User: The target is a DUF1844 domain-containing protein from an unclassified Candidatus Omnitrophota organism, possibly just one domain of it.

Target sequence: MNLVTSLGMQAMMHLGEIPHPETNQPEEDLQAAREMIELLMALQEKTRGGLSLQEDKTLSGLVSELQIKFSQKA

Starting antibody Fv: VH: QVKLQQSGAEFVKAGASVKLSCKTSGYTFTLLYIHWVKQSPGQGLEWIGEIDLDGAGTNYNQKFKGKATLTVDKSSSTAYMHLNSLTSEDSAVYYCTSVGVFFSSWGQGTTVTVSS VL: DIELTQSPLSLPVSLGDQASISCTSSQSLEDIPVFLPFHWYLQKPGQSPKLLIYTVSFLESGVPDRFSGSGSGTDFTLKISRVEAADLGIYFCSQEYGDQLTFGGGTKLEIK

Modelled complex:
Amino acid sequence: MNLVTSLGMQAMMHLGEIPHPETNQPEEDLQAAREMIELLMALQEKTRGGLSLQEDKTLSGLVSELQIKFSQKA
Amino acid sequence: QVKLQQSGAEFVKAGASVKLSCKTSGYTFTLLYIHWVKQSPGQGLEWIGEIDLDGAGTNYNQKFKGKATLTVDKSSSTAYMHLNSLTSEDSAVYYCTSVGVFFSSWGQGTTVTVSS
Amino acid sequence: DIELTQSPLSLPVSLGDQASISCTSSQSLEDIPVFLPFHWYLQKPGQSPKLLIYTVSFLESGVPDRFSGSGSGTDFTLKISRVEAADLGIYFCSQEYGDQLTFGGGTKLEIK
Repeated sequence: MNLVTSLGMQAMMHLGEIPHPETNQPEEDLQAAREMIELLMALQEKTRGGLSLQEDKTLSGLVSELQIKFSQKA
Repeated sequence: QVKLQQSGAEFVKAGASVKLSCKTSGYTFTLLYIHWVKQSPGQGLEWIGEIDLDGAGTNYNQKFKGKATLTVDKSSSTAYMHLNSLTSEDSAVYYCTSVGVFFSSWGQGTTVTVSS
Repeated sequence: DIELTQSPLSLPVSLGDQASISCTSSQSLEDIPVFLPFHWYLQKPGQSPKLLIYTVSFLESGVPDRFSGSGSGTDFTLKISRVEAADLGIYFCSQEYGDQLTFGGGTKLEIK
């Protein structure tokens, strides 16, 4: 779960949805955001069938909603 | 971005049924669940159930099984709630809402008033 | 099923006060804590609930930064650093853990 949290926070940061920790300002880096989302998708695939119901629902929702936020900015 | 538009107020007699609608717009993917929530005067929010707009899968609060039936018309992106055998205890504002990890959108509410 | 218990039920304040509202769940909510679908709403008379804080601690667009959310496990808190008149109303916490959406009983923030 710590890896999911880290990747999700980085994706949100690179989408400009939360402030960058060093500048305390929103900063977009869509290539970095894509990379974080792709890592989450790979993690989702590698953990298929090994997650609790709630873990699977939250991870799937996170991936889907990040993909939508990404598409709105691309 | 998800927008929910609910049908107008209902004034119905006890024993009747009513069908409320919730039209959705502003999205194009299949993970959207529509929840229905009851708010009686002077009471909090009670979850009635949810329906998947794409697959029409449902999950109900046990308290509302037999009272409420949730359906969806996928072609119009509209969720429906049918309330049967109405009593004065069913008089309330009913909301549809969509909730996700990063968002929550609510319809404007539909007031149902049940007369004896 | 998971119950959410809010405290206090009524919170009388003067404008400019700090306010703190607690929401306690009957079960731990820690599977993916930062992205938990745990939200705070403000409802004014005659209106639908309005999202203030999503996913425990993120402010919805247009919500001033005097609002903050925090918590994990069973204990969650909404804070207002300096209450303004626009902040008055009933606050609800909510969660969608598992297959059910549940709400706290509400906290009325009002002028004393």

What is the site like?

Expert: It is mostly helical, with hydrophobic M9, M12, L62 and L66 alongside polar Q54, K57, S64 and E65. H:F102 lies against M12, L62, E65, L66 and K69, while its backbone and that of H:V101 hydrogen-bond to E65. L:F35 covers T5, G8, M9 and L62, and L:E96 forms a salt bridge with K57.

H: and L: mark the heavy and light chains, each numbered sequentially, and target residues have no prefix. All structures and outcomes here are a model's predictions, plausible but untested. Each mutant is compared with the reference, the best design so far.

User: What does L:F58Y do in CDR-L2?

Expert: It is less likely to bind than the starting design, by the model. L:F58 rests on M9 and I18, whereas the mutant has no reliable pose. The added hydroxyl may be unwelcome beside these nonpolar side chains.

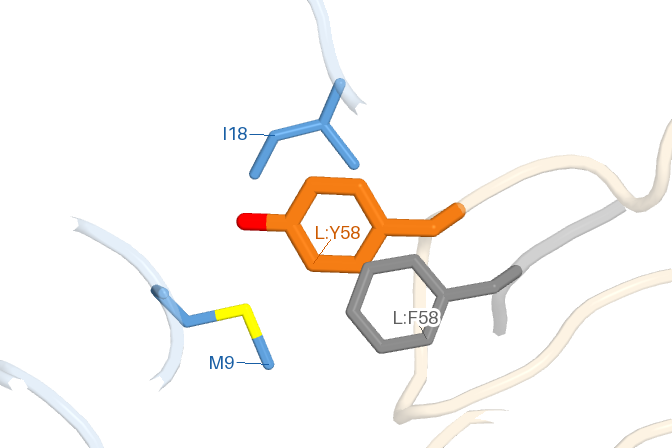
L:F58Y near target M9 and I18, with the old side chain gray, the new one orange and target residues blue. Only one of the repeated predictions is pictured each time, with dashes for its possible hydrogen bonds; some don't hold up in repeat predictions, and the text doesn't count them.

User: And H:F102L+L:P33F?

Expert: This mutant comes out ahead in the prediction and becomes the reference. In CDR-H3, leucine keeps the phenylalanine's contacts. In CDR-L1, where proline only grazes T5, L:F33 reaches M1, V4, E55 and T58 and makes a backbone hydrogen bond to T5. L:G98 loses its bond to Q54. The broader packing plausibly helps, though neither edit is tested alone.

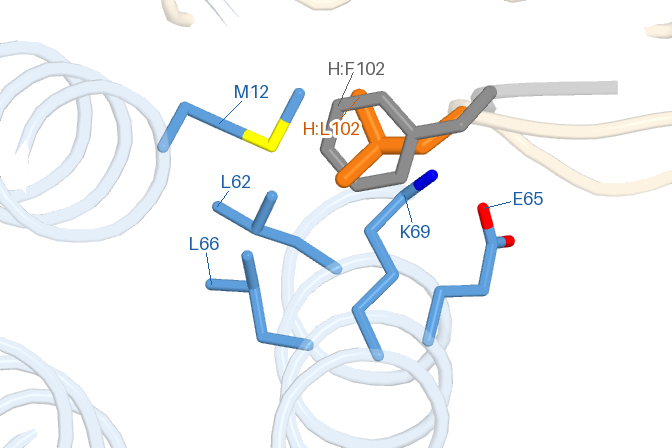
H:F102L with target M12, L62, E65, L66 and K69.

User: How does H:Y27N+H:L102R fare?

Expert: It comes out far behind in the prediction. H:Y27, in CDR-H1, has no lasting target contact, but H:L102 sits among M12, L62 and L66. No dependable pose emerges. Burying arginine's charge there is the likelier problem, although the asparagine could contribute.

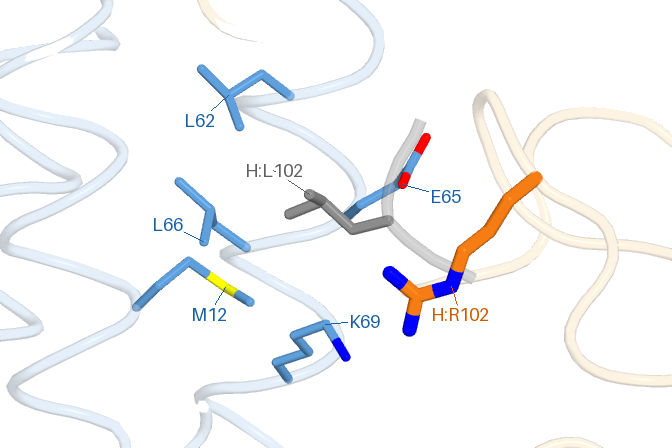
H:L102R laid onto the earlier design's pose, with target M12, L62, E65, L66 and K69.

User: What about L:I32P+L:F58Y?

Expert: By the model, it is less likely to bind. L:I32 lies against Q54, E55 and T58, and the mutant cannot be placed with confidence. Proline may distort CDR-L1, but L:F58Y is already unfavorable alone in the starting design, so the proline's share is unclear.

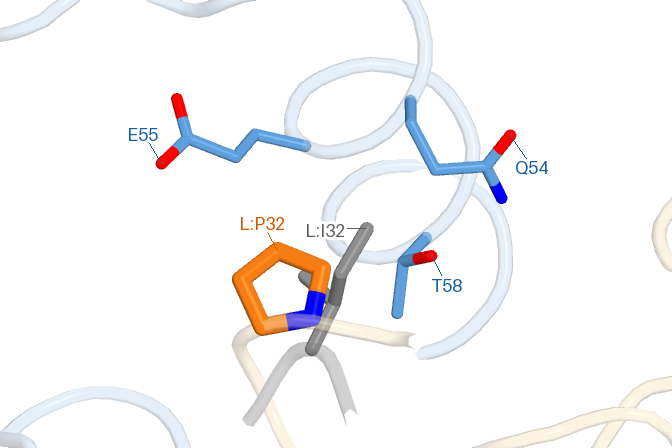
L:I32P with target Q54, E55 and T58.

User: What happens with H:G100K in CDR-H3?

Expert: The mutant is much less likely to bind, by the model. Glycine only brushes E65. Lysine could in principle pair with that acid, yet no convincing pose results. The loop probably needs glycine's small size or backbone freedom.

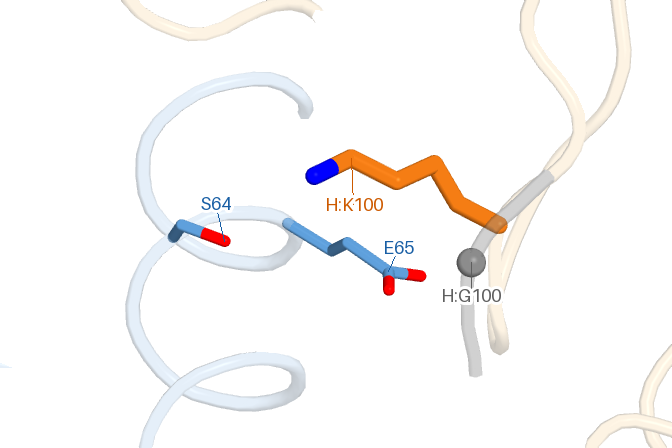
H:G100K beside target S64 and E65.

User: And L:D31H+L:F35P, both in CDR-L1?

Expert: The pair comes out ahead in the prediction, and the reference now takes both edits. L:H31 lightly touches N2 and T58, where aspartate has no stable contact. L:P35 trades the phenylalanine's G8 and M9 for T5 and keeps L62.

The pose shifts: L:F33 leaves M1 and gains L51, and L:V34 meets E55 and hydrogen-bonds to N2 through its backbone. H:L102 loses K69, and L:I32 loses E55. A reseated loop may explain the gain, with credit belonging to the pair.

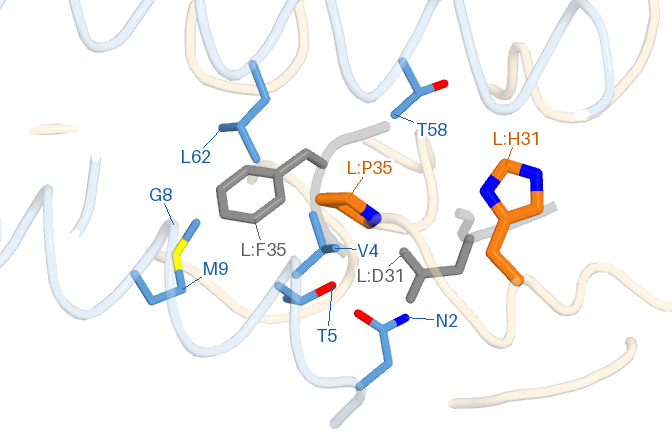
L:F35P and L:D31H with target N2, V4, T5, G8, M9, T58 and L62.

User: What does H:F29S do in CDR-H1?

Expert: It makes the design much more likely to bind, by the model, and is carried forward. The phenylalanine has no consistent target contact, while serine hydrogen-bonds to S64, and H:L102 regains K69. A small hydroxyl suits this polar partner, and removing the ring may also let the loop settle differently.

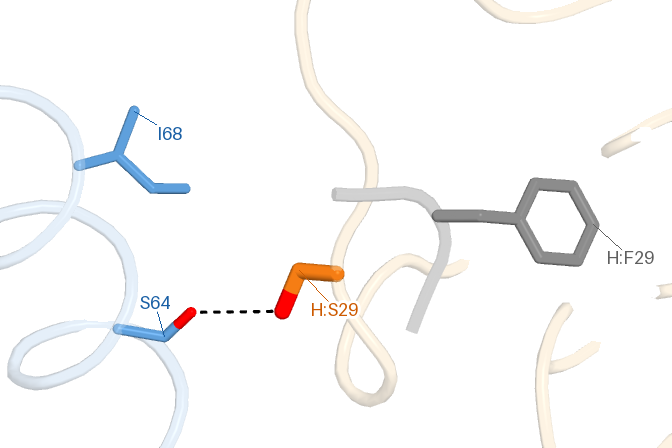
H:F29S with target S64 and I68, the old binder laid onto the new pose.

User: How about L:P35L?

Expert: The prediction puts it far behind the new reference. Proline here nestles against V4, T5, T58 and L62, while leucine reaches just T5 and M9. L:F33 gains E55 but loses T47, and H:V101 loses T58 and L62. Proline's rigid ring probably sets a loop shape that supports both chains' packing.

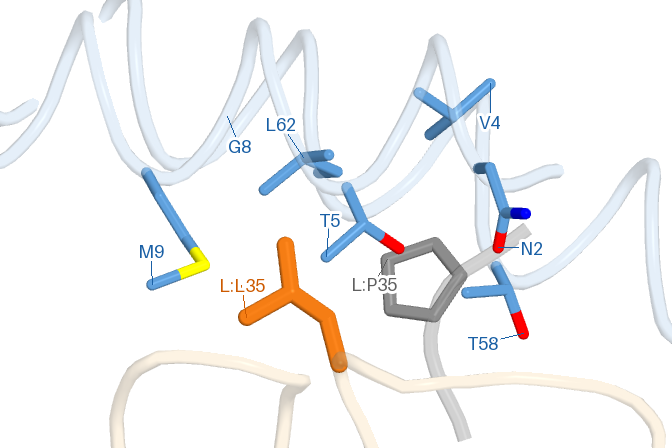
L:P35L with target N2, V4, T5, G8, M9, T58 and L62.

User: And H:V101Y in CDR-H3?

Expert: This one is far less likely to bind, by the model. Valine fits against T58 and L62 with its backbone bonded to E65, and tyrosine leaves no trustworthy pose. The large ring may simply lack room against the helix.

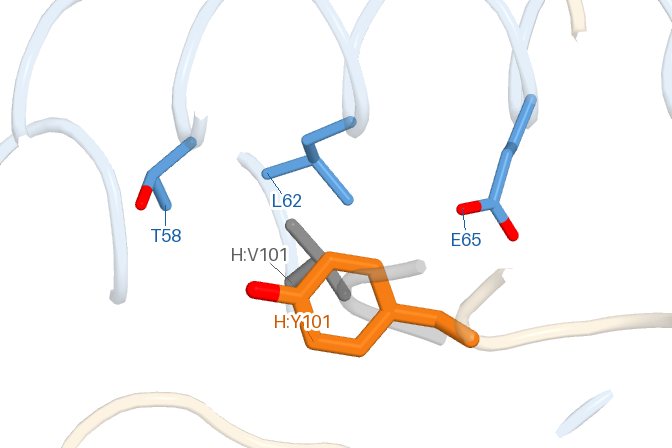
H:V101Y with target T58, L62 and E65.

User: What comes of L:V34I+L:E96D?

Expert: It comes out behind in the prediction. Isoleucine preserves valine's contacts with N2, E55 and T58. In CDR-L3, aspartate swaps the K57 salt bridge for a backbone bond to Q54, perhaps because it is too short. L:H31 gains E55 and L:F33 gains L59, but H:V101 loses T58 and L:P35 loses L62. Either edit could be responsible.

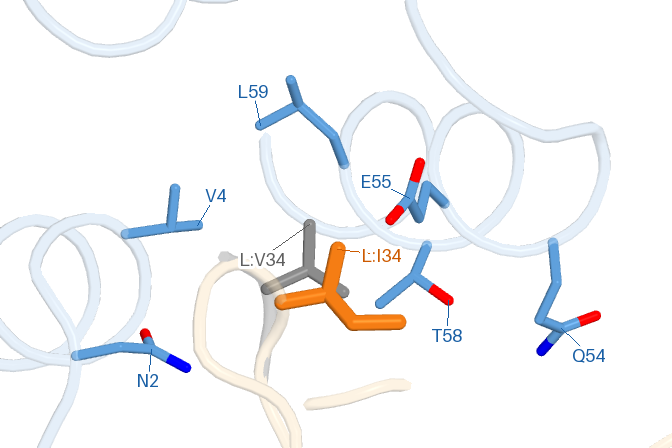
L:V34I with target N2, V4, Q54, E55, T58 and L59.

User: And H:L31N+H:L102F?

Expert: The model rates it less likely to bind. In CDR-H1, asparagine keeps S60 and replaces packing on S64 with a hydrogen bond. H:F102 picks up G8 and M9 but gives up L66 and K69. L:H31 loses its backbone bond to N2, and L:P35 loses L62. The ring may crowd the light chain, though its effect is not isolated.

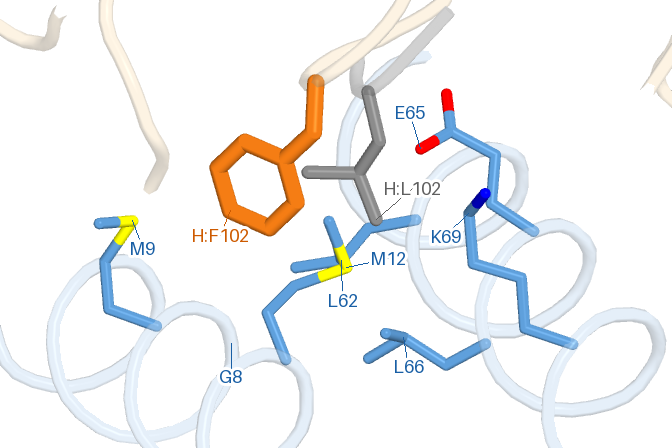
H:L102F with target G8, M9, M12, L62, E65, L66 and K69.

User: What about L:F33L+L:G98Q?

Expert: It falls far behind in the prediction. L:F33 packs against V4, T47 and L51, whereas leucine only skims that area. CDR-L3 gains contacts: L:Q98 makes a backbone bond to Q54, L:Y97 leans on Q54, and L:D99 pairs with K57. H:V101 loses T58. The polar gains apparently cannot replace the lost packing.

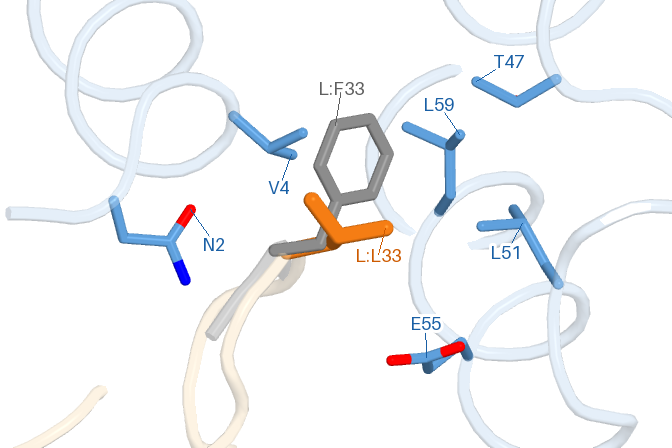
L:F33L with target N2, V4, T47, L51, E55 and L59.

User: How does H:L102N do?

Expert: By the model, it is much less likely to bind. Leucine's contacts with M12, L62, L66 and K69 give way to an uncertain pose. Asparagine is similar in size, so polarity is the probable cause, consistent with the arginine mutant.

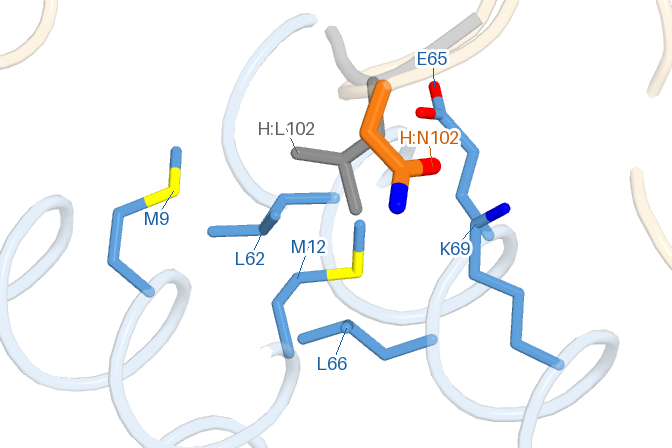
H:L102N laid onto the earlier design's pose, with target M9, M12, L62, E65, L66 and K69.

User: And L:Y54W+L:Y97H?

Expert: This mutant comes out well behind in the prediction, by a large margin. At framework position L:54, tryptophan turns glancing contact with M9, M12 and I18 into real packing. L:H97 grazes Q54, as tyrosine does. However, H:V101 loses T58 and L:F33 loses T47, so the extra bulk may unseat other parts of the interface.

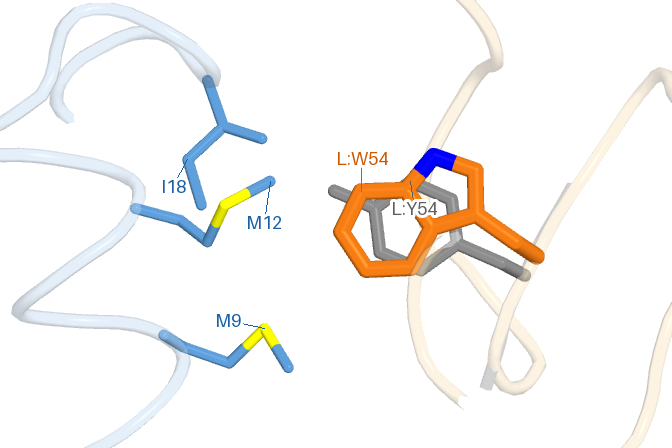
L:Y54W with target M9, M12 and I18.

User: What does H:Y33L+L:F58H do?

Expert: It is far less likely to bind, by the model. H:Y33, in CDR-H1, lies against K57, a contact leucine does not hold. L:F58 now covers M1 and M9, while histidine merely brushes T5. H:L102 also loses K69. Both rings seem useful, and histidine, like tyrosine, may be too polar at L:58.

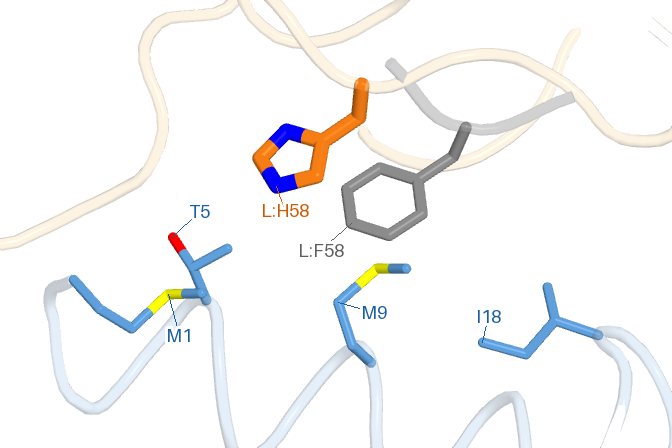
L:F58H with target M1, T5, M9 and I18.

User: How about H:L102F+L:V34I?

Expert: The prediction places it far behind. H:F102 gains G8 and loses K69, while L:I34 keeps valine's contacts. L:E96 adds a backbone bond to Q54, but H:V101 loses T58 and L:P35 loses L62. Those same losses accompany the other L:V34I mutant, hinting that slightly larger side chains disturb a snug fit.

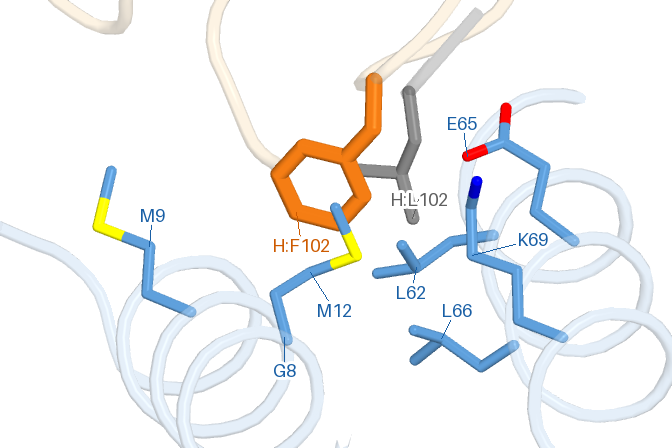
H:L102F with target G8, M9, M12, L62, E65, L66 and K69.

User: And L:F33W+L:D99A?

Expert: It is much less likely to bind, by the model. Tryptophan holds none of phenylalanine's contacts with V4, T47 and L51, and alanine loses aspartate's faint touch on Q54. The pose moves, separating H:L102 from K69 and L:H31 from N2. Tryptophan may be too large, though the lost charge could also matter.

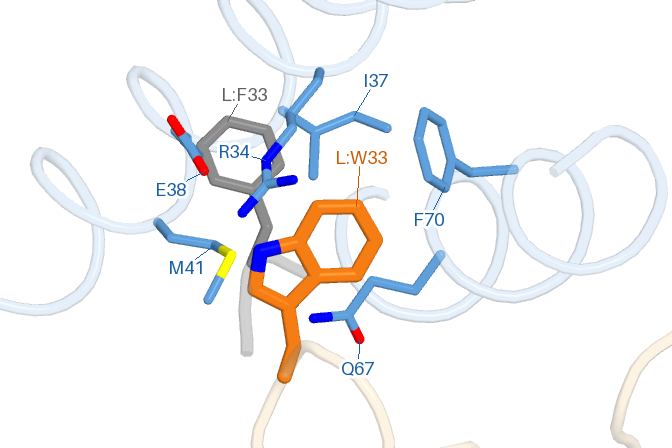
L:F33W with target R34, I37, E38, M41, Q67 and F70, the old binder laid onto the new pose.

User: Which design is best overall?

Expert: The one carrying H:F29S+H:F102L+L:D31H+L:P33F+L:F35P. It comes out far ahead of the start in the prediction, with a moderately confident interface.

Its sequence: VH: QVKLQQSGAEFVKAGASVKLSCKTSGYTSTLLYIHWVKQSPGQGLEWIGEIDLDGAGTNYNQKFKGKATLTVDKSSSTAYMHLNSLTSEDSAVYYCTSVGVLFSSWGQGTTVTVSS VL: DIELTQSPLSLPVSLGDQASISCTSSQSLEHIFVPLPFHWYLQKPGQSPKLLIYTVSFLESGVPDRFSGSGSGTDFTLKISRVEAADLGIYFCSQEYGDQLTFGGGTKLEIK

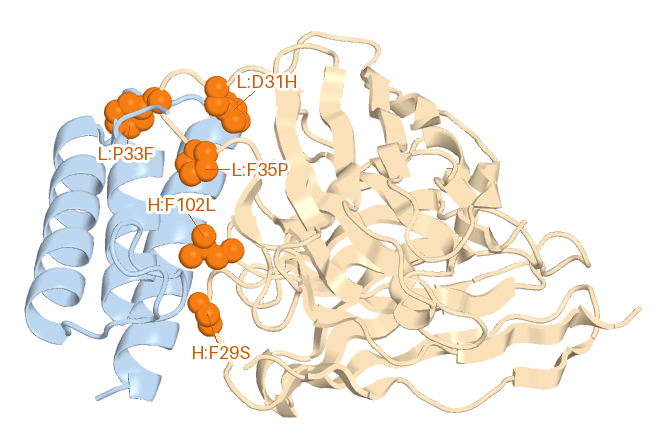
The whole final complex, with the target pale blue, the binder pale orange and side chains that differ from the start as orange spheres.

User: So what does this target want from a binder?

Expert: The predictions favor closely fitted nonpolar side chains with a few polar anchors. In CDR-H3, that means glycine at H:100, compact valine at H:101 against T58 and L62, and leucine at H:102 among M12, L62 and L66, with the backbone bonding to E65.

On the light chain, they favor phenylalanine at L:33 against V4, T47 and L51, valine and proline at L:34 and L:35, and CDR-L1 backbone bonds to N2. L:F58 suits the methionines M1 and M9. The anchors are a small hydroxyl at H:29 for S64, and glutamates at H:50 and L:96 for K57, flanked by H:Y33.

They disfavor polar or charged side chains at H:102, more polar rings at L:58, and extra bulk at H:100 or H:101. New contacts also tend to disappoint when they come at the cost of packing on T58 and L62.